# Minibinder variants against the universal stress protein UspA

The target was the universal stress protein UspA from Myxococcota.

Target sequence: MKRVLVAVDGSAGASRATHFAARLARSTGASIELVHVYDAPTATYLGLEALTRDDLVQKSAEIGKGSFDAAEAVIEKRVPTTHYVAIGHPAEEIVYRAKDIDADLIVLGSRGLTPVERILLGSVSKRVLQLADRPVTIVPV

Starting binder sequence: MKFEDTLRDIMKNPGAFANSENRLSPDQLKNLVPPEGYERISIVAGGRSYQFLVDEDMNAIPIHSRPFDPDDDDQ

Co-folded model of the target and the binder:
Amino acid sequence: MKRVLVAVDGSAGASRATHFAARLARSTGASIELVHVYDAPTATYLGLEALTRDDLVQKSAEIGKGSFDAAEAVIEKRVPTTHYVAIGHPAEEIVYRAKDIDADLIVLGSRGLTPVERILLGSVSKRVLQLADRPVTIVPV
Amino acid sequence: MKFEDTLRDIMKNPGAFANSENRLSPDQLKNLVPPEGYERISIVAGGRSYQFLVDEDMNAIPIHSRPFDPDDDDQ
Repeated sequence: MKRVLVAVDGSAGASRATHFAARLARSTGASIELVHVYDAPTATYLGLEALTRDDLVQKSAEIGKGSFDAAEAVIEKRVPTTHYVAIGHPAEEIVYRAKDIDADLIVLGSRGLTPVERILLGSVSKRVLQLADRPVTIVPV
Repeated sequence: MKFEDTLRDIMKNPGAFANSENRLSPDQLKNLVPPEGYERISIVAGGRSYQFLVDEDMNAIPIHSRPFDPDDDDQ
């Protein structure tokens, strides 16, 4: 196992997904890429559509800092970590990035509608599961 | 068995763990409280959904598998 992709948004669910991915990466020697996707309205509000794709990629850690900080705190620099920001439909961009870096695994948090001990999928996670061409791990919240 | 080994087995044989004698019913899965030190992890690969109990050392115990249903919110 060489590369694990983790989708994050700064939430507690993303932090739990990151914690699992970090344990897996430490166990296998894999690296982690943290991905955050801005939808078009949010990207427009933040002025991100003025950036070139190369600038967006090169500045991903800075641009996505609000979504990446909680995950970085969980990783504690114990595994090699990269950052990627995209603009578009979250599930599609997550799957596209996983293909682009040839990720061995996509790791997502579940989004529960209730506090019961069930894994409930949010709309993004459900769509990733429909689109993905590689293994997807769902970590409960 | 380590979680990464279970993942490799699933990728090589999409029917892996389908014949597990420890398969839980839907009600048992809904009511499952993971033992101390374990968490419940789902994997979707090759058109199937798998559930495992995984400990802090990445040891994985299979508890359920079924065909993946994209319309089902319970994975």

All structures were computed, and every effect on binding described here is a prediction, not a measurement.

## Binder loops and the target helices

The first variant, T6A/D71Y, changed two positions in the starting binder. T6, in helix 1, had no lasting contact with the target, and the loop residue D71 only grazed target K126. The pair gave a predicted gain and became the reference. A6 stayed clear of the target, while Y71 packed against target Q130. Binder L29, K30 and R40 also picked up contacts with target E117, P115 and L113, respectively, and binder Q75 left target L121. The ring at position 71 may have added useful surface, but neither substitution was tested alone.

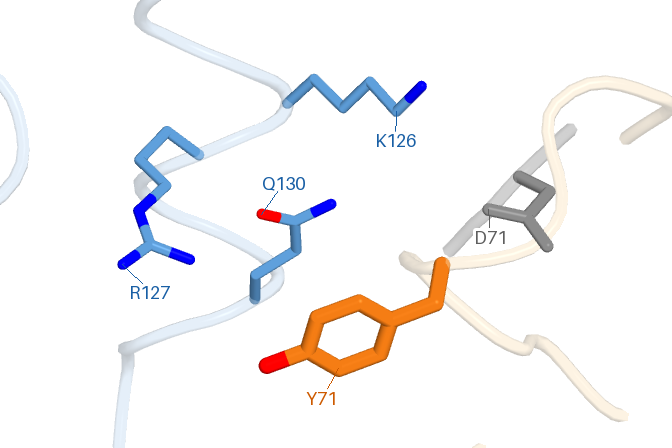
D71Y with target K126, R127 and Q130, with the old side chain in gray, the new one in orange and target residues in blue. These views use one predicted model apiece and draw its polar contacts as dashes; the text counts only contacts that most of the models share.

F68M replaced a binder loop phenylalanine that rested on target L129. This variant scored below the reference and was dropped. M68 hardly reached L129, binder P70 lost its packing on L129 and its backbone hydrogen bond to target Q130, and binder H64 left target E117. The broad, rigid ring probably held this loop against the target in a way that a flexible methionine could not.

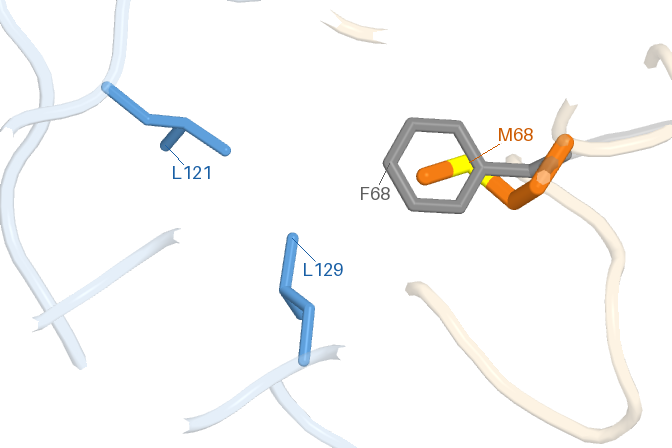
F68M with target L121 and L129.

E56Q removed the charge from a binder loop residue that lightly touched target R23. Predicted binding was essentially unchanged, and the reference kept E56. The glutamine made only glancing contact with target H19 and R23, which suggested that a negative charge mattered little at this edge position.

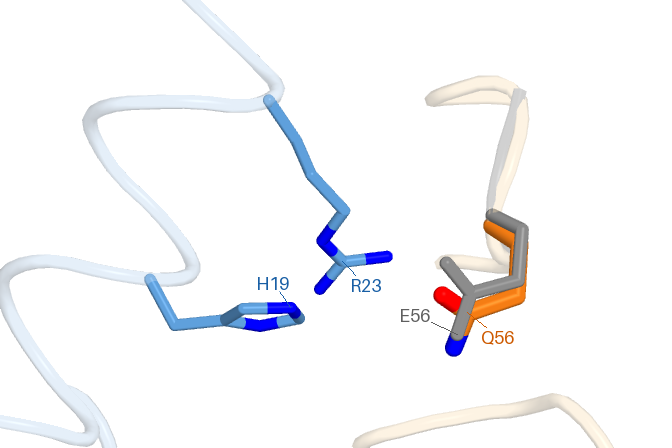
E56Q with target H19 and R23.

## Binder strand 1, helix 1 and nearby loops

In binder strand 1, I41 packed against target F20 and V139. Changing it to its isomer, I41L, produced a predicted loss. L41 still met F20 but traded V139 for target T137. Binder V54 lost contact with F20 and binder L29 with target E117, although binder E56 moved onto target R23. Side-chain size was the same, so shape was the likely cause: isoleucine branches next to the backbone, which suits a strand and may have fitted this site more closely.

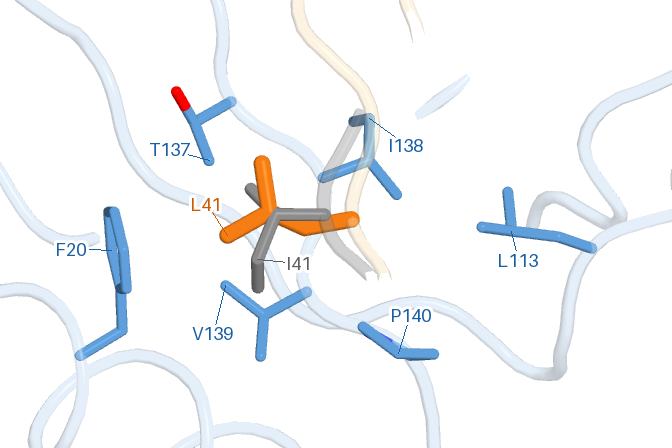
I41L with target F20, L113 and T137 to P140.

F3T put a small polar residue in binder helix 1, where F3 had lain against target F20 and L24. The variant ranked below the reference. T3 reached only L24, and binder L7 lost its contact with target P135. Threonine was probably too short to cover the hydrophobic surface that the phenyl ring had spanned.

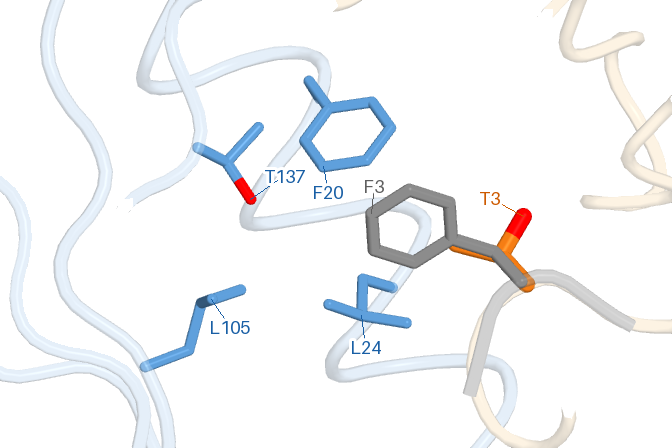
F3T with target F20, L24, L105 and T137.

I43F/D74Y introduced two aromatic residues. Binder I43, in strand 1, had skimmed target P135, V136 and T137, and D74, near the C terminus, had made a backbone hydrogen bond to target R118. The result was a predicted loss, so both were discarded. F43 packed on target L105 and P135, and Y74 on target R118 and L120. Binder R40, D73 and Q75 formed new hydrogen bonds to the target backbone, but binder L7, M58 and H64 lost their contacts with target P135, S27 and E117, respectively. The added bulk may have displaced existing packing, though the effect could not be assigned to either ring.

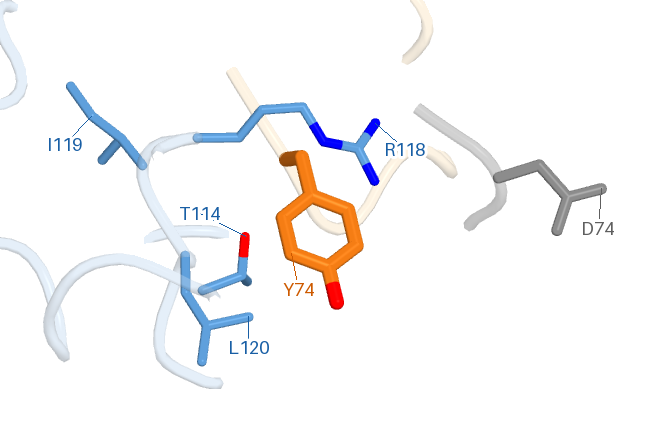
D74Y with target T114, R118, I119 and L120, with the old binder superimposed on the new pose.

G46L added a side chain in the binder loop after strand 1, where the glycine had no steady target contact. It scored above the reference and was carried forward, making T6A/G46L/D71Y the new reference. L46 did not settle against the target either, so the contacts offered no explanation. An effect on the binder's own packing or loop flexibility was one possibility.

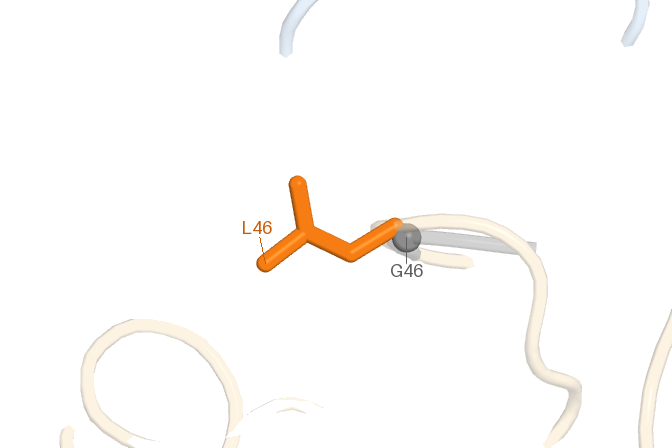
G46L, with no target residue near enough to be drawn.

Binder R40, in strand 1, only brushed target E117 and P140 in this reference. R40L brought a predicted gain and joined the substitutions already kept. The leucine packed against target P115. A compact hydrophobic side chain probably suited the proline ring better than a long, charged one that had formed no steady salt bridge with E117.

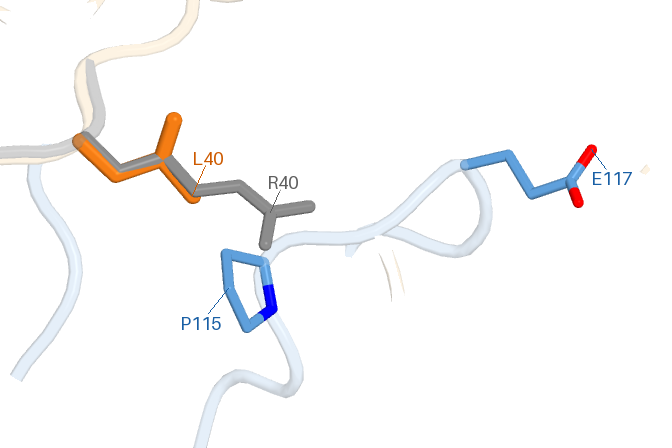
R40L with target P115 and E117.

E4R reversed the charge of a binder helix 1 residue that leaned on target T28. The variant scored level with the reference and was not adopted. R4 packed on T28 too, while binder S42 gained a contact with target L113 and binder M58 lost one with target S27. Both glutamate and arginine have an aliphatic stem, which may have been all that this contact required.

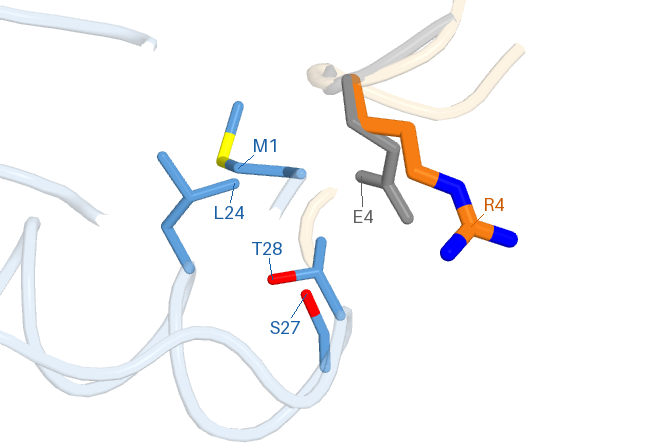
E4R with target M1, L24, S27 and T28.

## Side chains facing target F20, E117 and Q130

F3Q/F68Y altered two binder phenylalanines: F3, which covered target F20 and L24, and F68, which sat on target L129. The predicted loss was large, and the reference stood. The binder shifted its pose. Q3 now lay against target R134 and P135, binder A6 also met P135, and binder K2 formed salt bridges with target D102 and D104. Binder E4 left target T28, and binder L7 and M11 both left P135. Y68 still packed on L129. Given the earlier result with F3T, removal of the ring at position 3 was the likelier cause, but a contribution from F68Y could not be excluded.

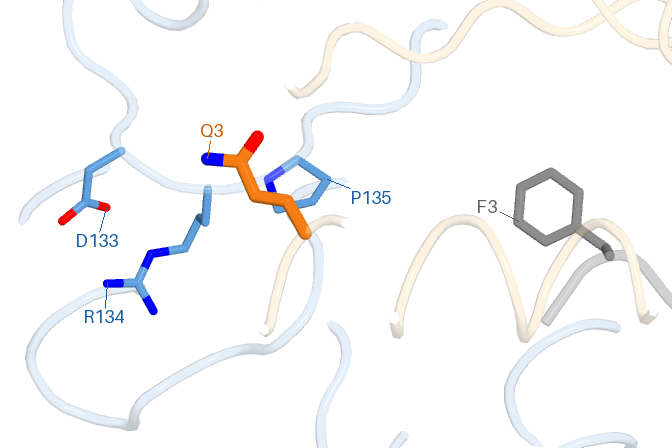
F3Q with target D133, R134 and P135, with the old binder superimposed on the new pose.

R66Y changed a residue in binder strand 3 that both packed against target E117 and hydrogen-bonded to its backbone. This variant fell below the reference. Y66 made no lasting contact with the target. Arginine's long, flexible side chain and its hydrogen-bond donors probably reached the target loop from an angle that the rigid tyrosine could not match.

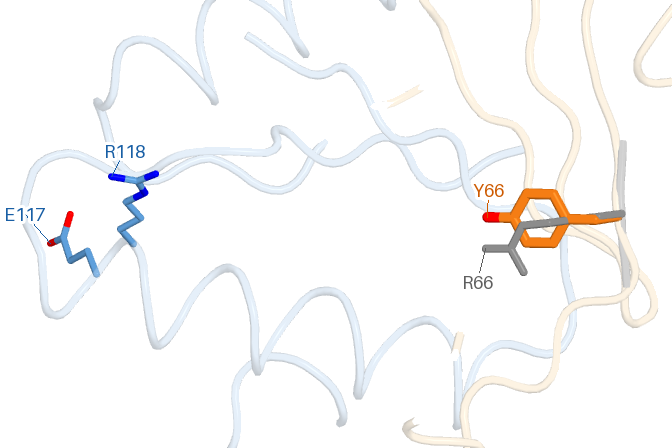
R66Y with target E117 and R118.

Binder M58, also in strand 3, stretched across target F20, R23, L24 and S27. With M58L, predicted binding stayed about the same, and methionine was retained. L58 kept F20, R23 and L24 but did not reach S27, and binder V54 lost its contact with F20. Leucine appeared to cover enough of this largely hydrophobic patch to substitute for methionine.

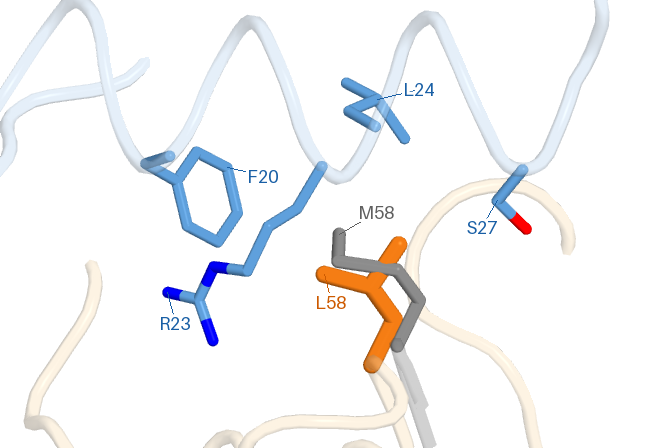
M58L with target F20, R23, L24 and S27.

L32I was a conservative change at a binder loop position with no steady target contact. It gave neither a predicted gain nor a loss, and the reference kept L32. The isoleucine also stayed off the target, so the change in branching probably had little bearing on the interface.

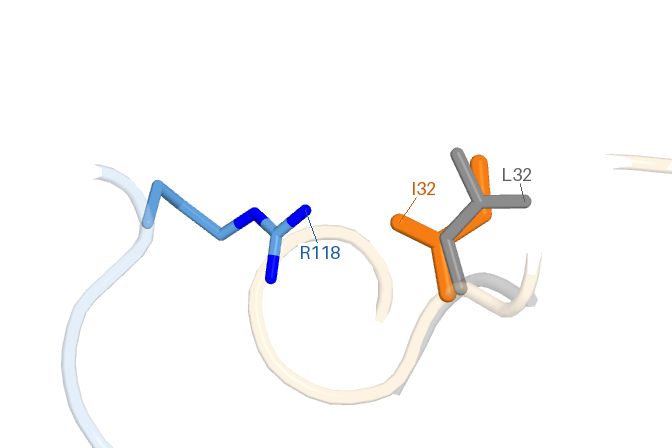
L32I with target R118.

Y71H revisited the binder tyrosine introduced earlier, which in the reference packed on target Q130 and hydrogen-bonded to its backbone. The two versions scored about equally, and Y71 stayed. H71 preserved the packing without the hydrogen bond. A flat ring against Q130 therefore seemed sufficient, with the tyrosine hydroxyl adding little.

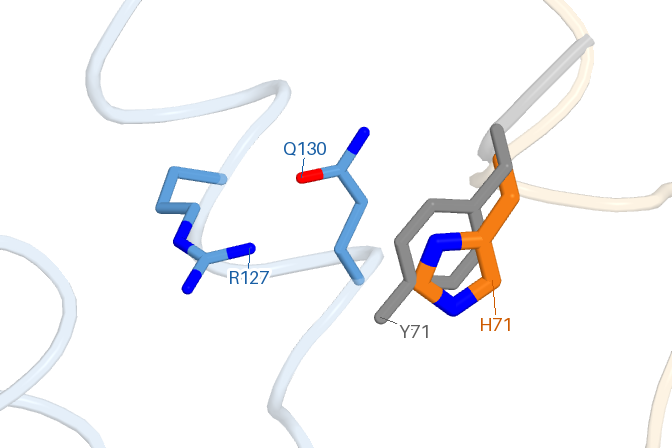
Y71H with target R127 and Q130.

V54D placed a carboxylate in binder strand 2, where the valine had packed on target F20. It scored far below the reference. The complex could not be modelled with confidence, so no new contacts could be read from it. M58L had lost the V54 contact with little consequence, which suggested that more than a missing contact was involved. Aspartate may have buried a charge beside F20 or destabilized the binder's strand.

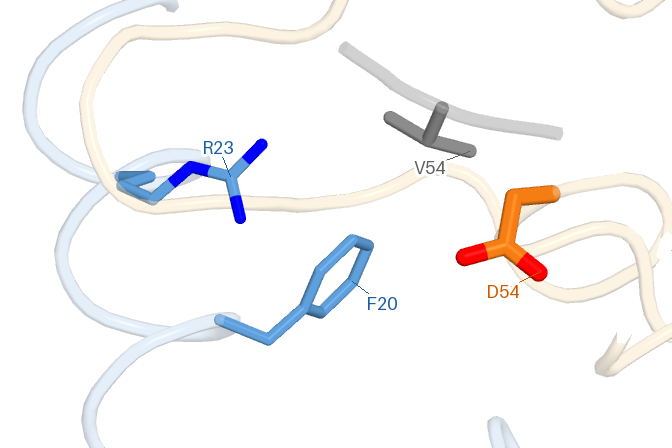
V54D with target F20 and R23, with the variant superimposed on the earlier design's pose.

F3I/M58F changed two binder residues that shared one target helix. F3 had contacted target F20 and L24, and M58 had contacted those two as well as R23 and S27. A large predicted loss followed, and neither substitution was kept. I3 scarcely touched L24, whereas F58 met the same target residues as the methionine. Binder L7 gained a contact with target L105, but binder V54 left F20 and binder D55 lost its backbone hydrogen bond to R23. Isoleucine probably could not fill the space left by F3, and the ring at position 58 may have crowded its neighbours. Their separate effects were not resolved.

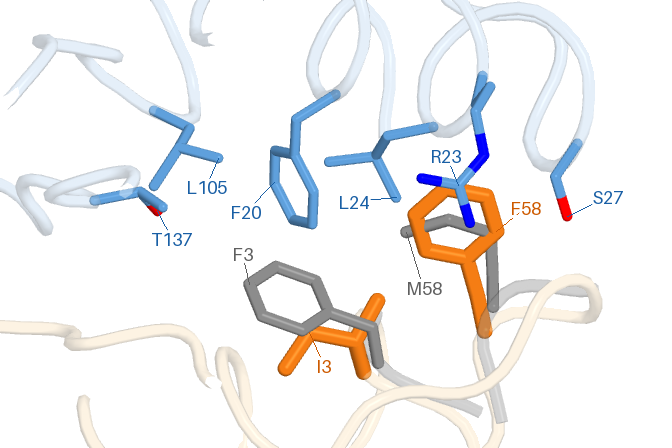
F3I/M58F with target F20, R23, L24, S27, L105 and T137.

P26I replaced a proline in binder helix 2 that packed against target E117. The prediction showed no clear change, and the reference kept P26. I26 had no steady target contact, so the proline's contact with E117 appeared to be dispensable.

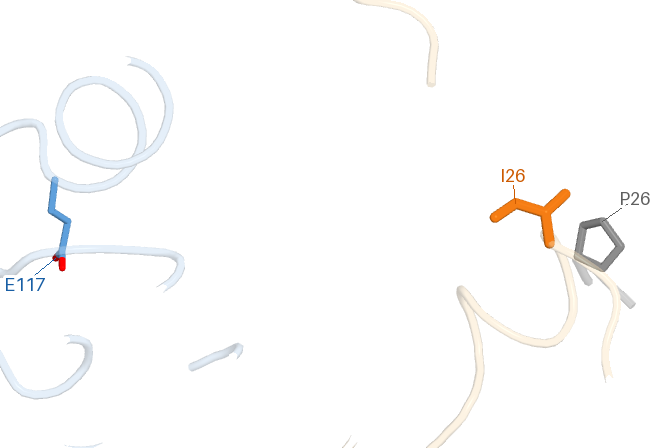
P26I with target E117.

## The resulting design and the target's preferences

The best design was T6A/R40L/G46L/D71Y. It scored far above the starting binder, and its interface was predicted with confidence.

Final binder sequence: MKFEDALRDIMKNPGAFANSENRLSPDQLKNLVPPEGYELISIVALGRSYQFLVDEDMNAIPIHSRPFDPYDDDQ

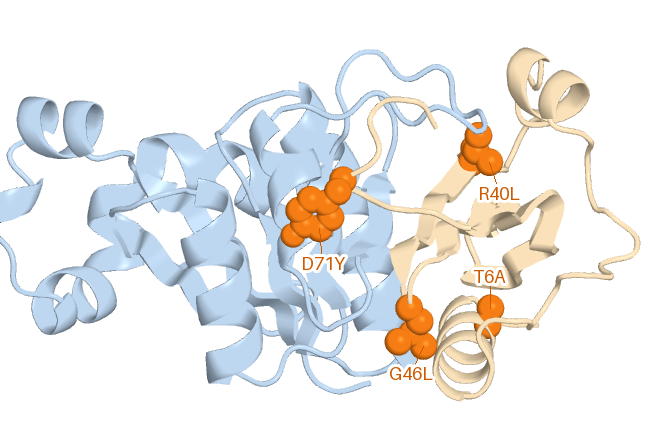
The whole final complex, with the target in pale blue, the binder in pale orange and side chains that differ from the start as orange spheres.

The predictions favored a closely fitted hydrophobic cluster around target F20 and L24. On the binder, this meant phenylalanine at position 3, isoleucine rather than leucine at 41, valine rather than aspartate at 54, and methionine or leucine at 58. Several supporting contacts were never tested by substitution. Binder S42 and V44 paired through their backbones with target I138 and V136, binder L7, M11 and A45 packed on target P135, and binder E39 and D73 formed salt bridges with target R23 and K126.

Around the target's P115–E117 loop, the predictions favored leucine at binder position 40 and arginine at 66. Target L129 was better served by phenylalanine than by methionine at binder position 68, and target Q130 accepted either tyrosine or histidine at 71. Leucine was also favored over glycine at binder position 46, without any direct contact. Binder positions 4, 26, 32 and 56 tolerated the substitutions tried.

The predictions argued against removing the ring at binder position 3, since every variant that did so lost ground, and against placing an acidic residue at 54. They also disfavored adding aromatic bulk at 66, or at 43 and 74 together. Hydrophobic character alone did not ensure a fit, and new contacts did not ensure a predicted gain when established packing was lost.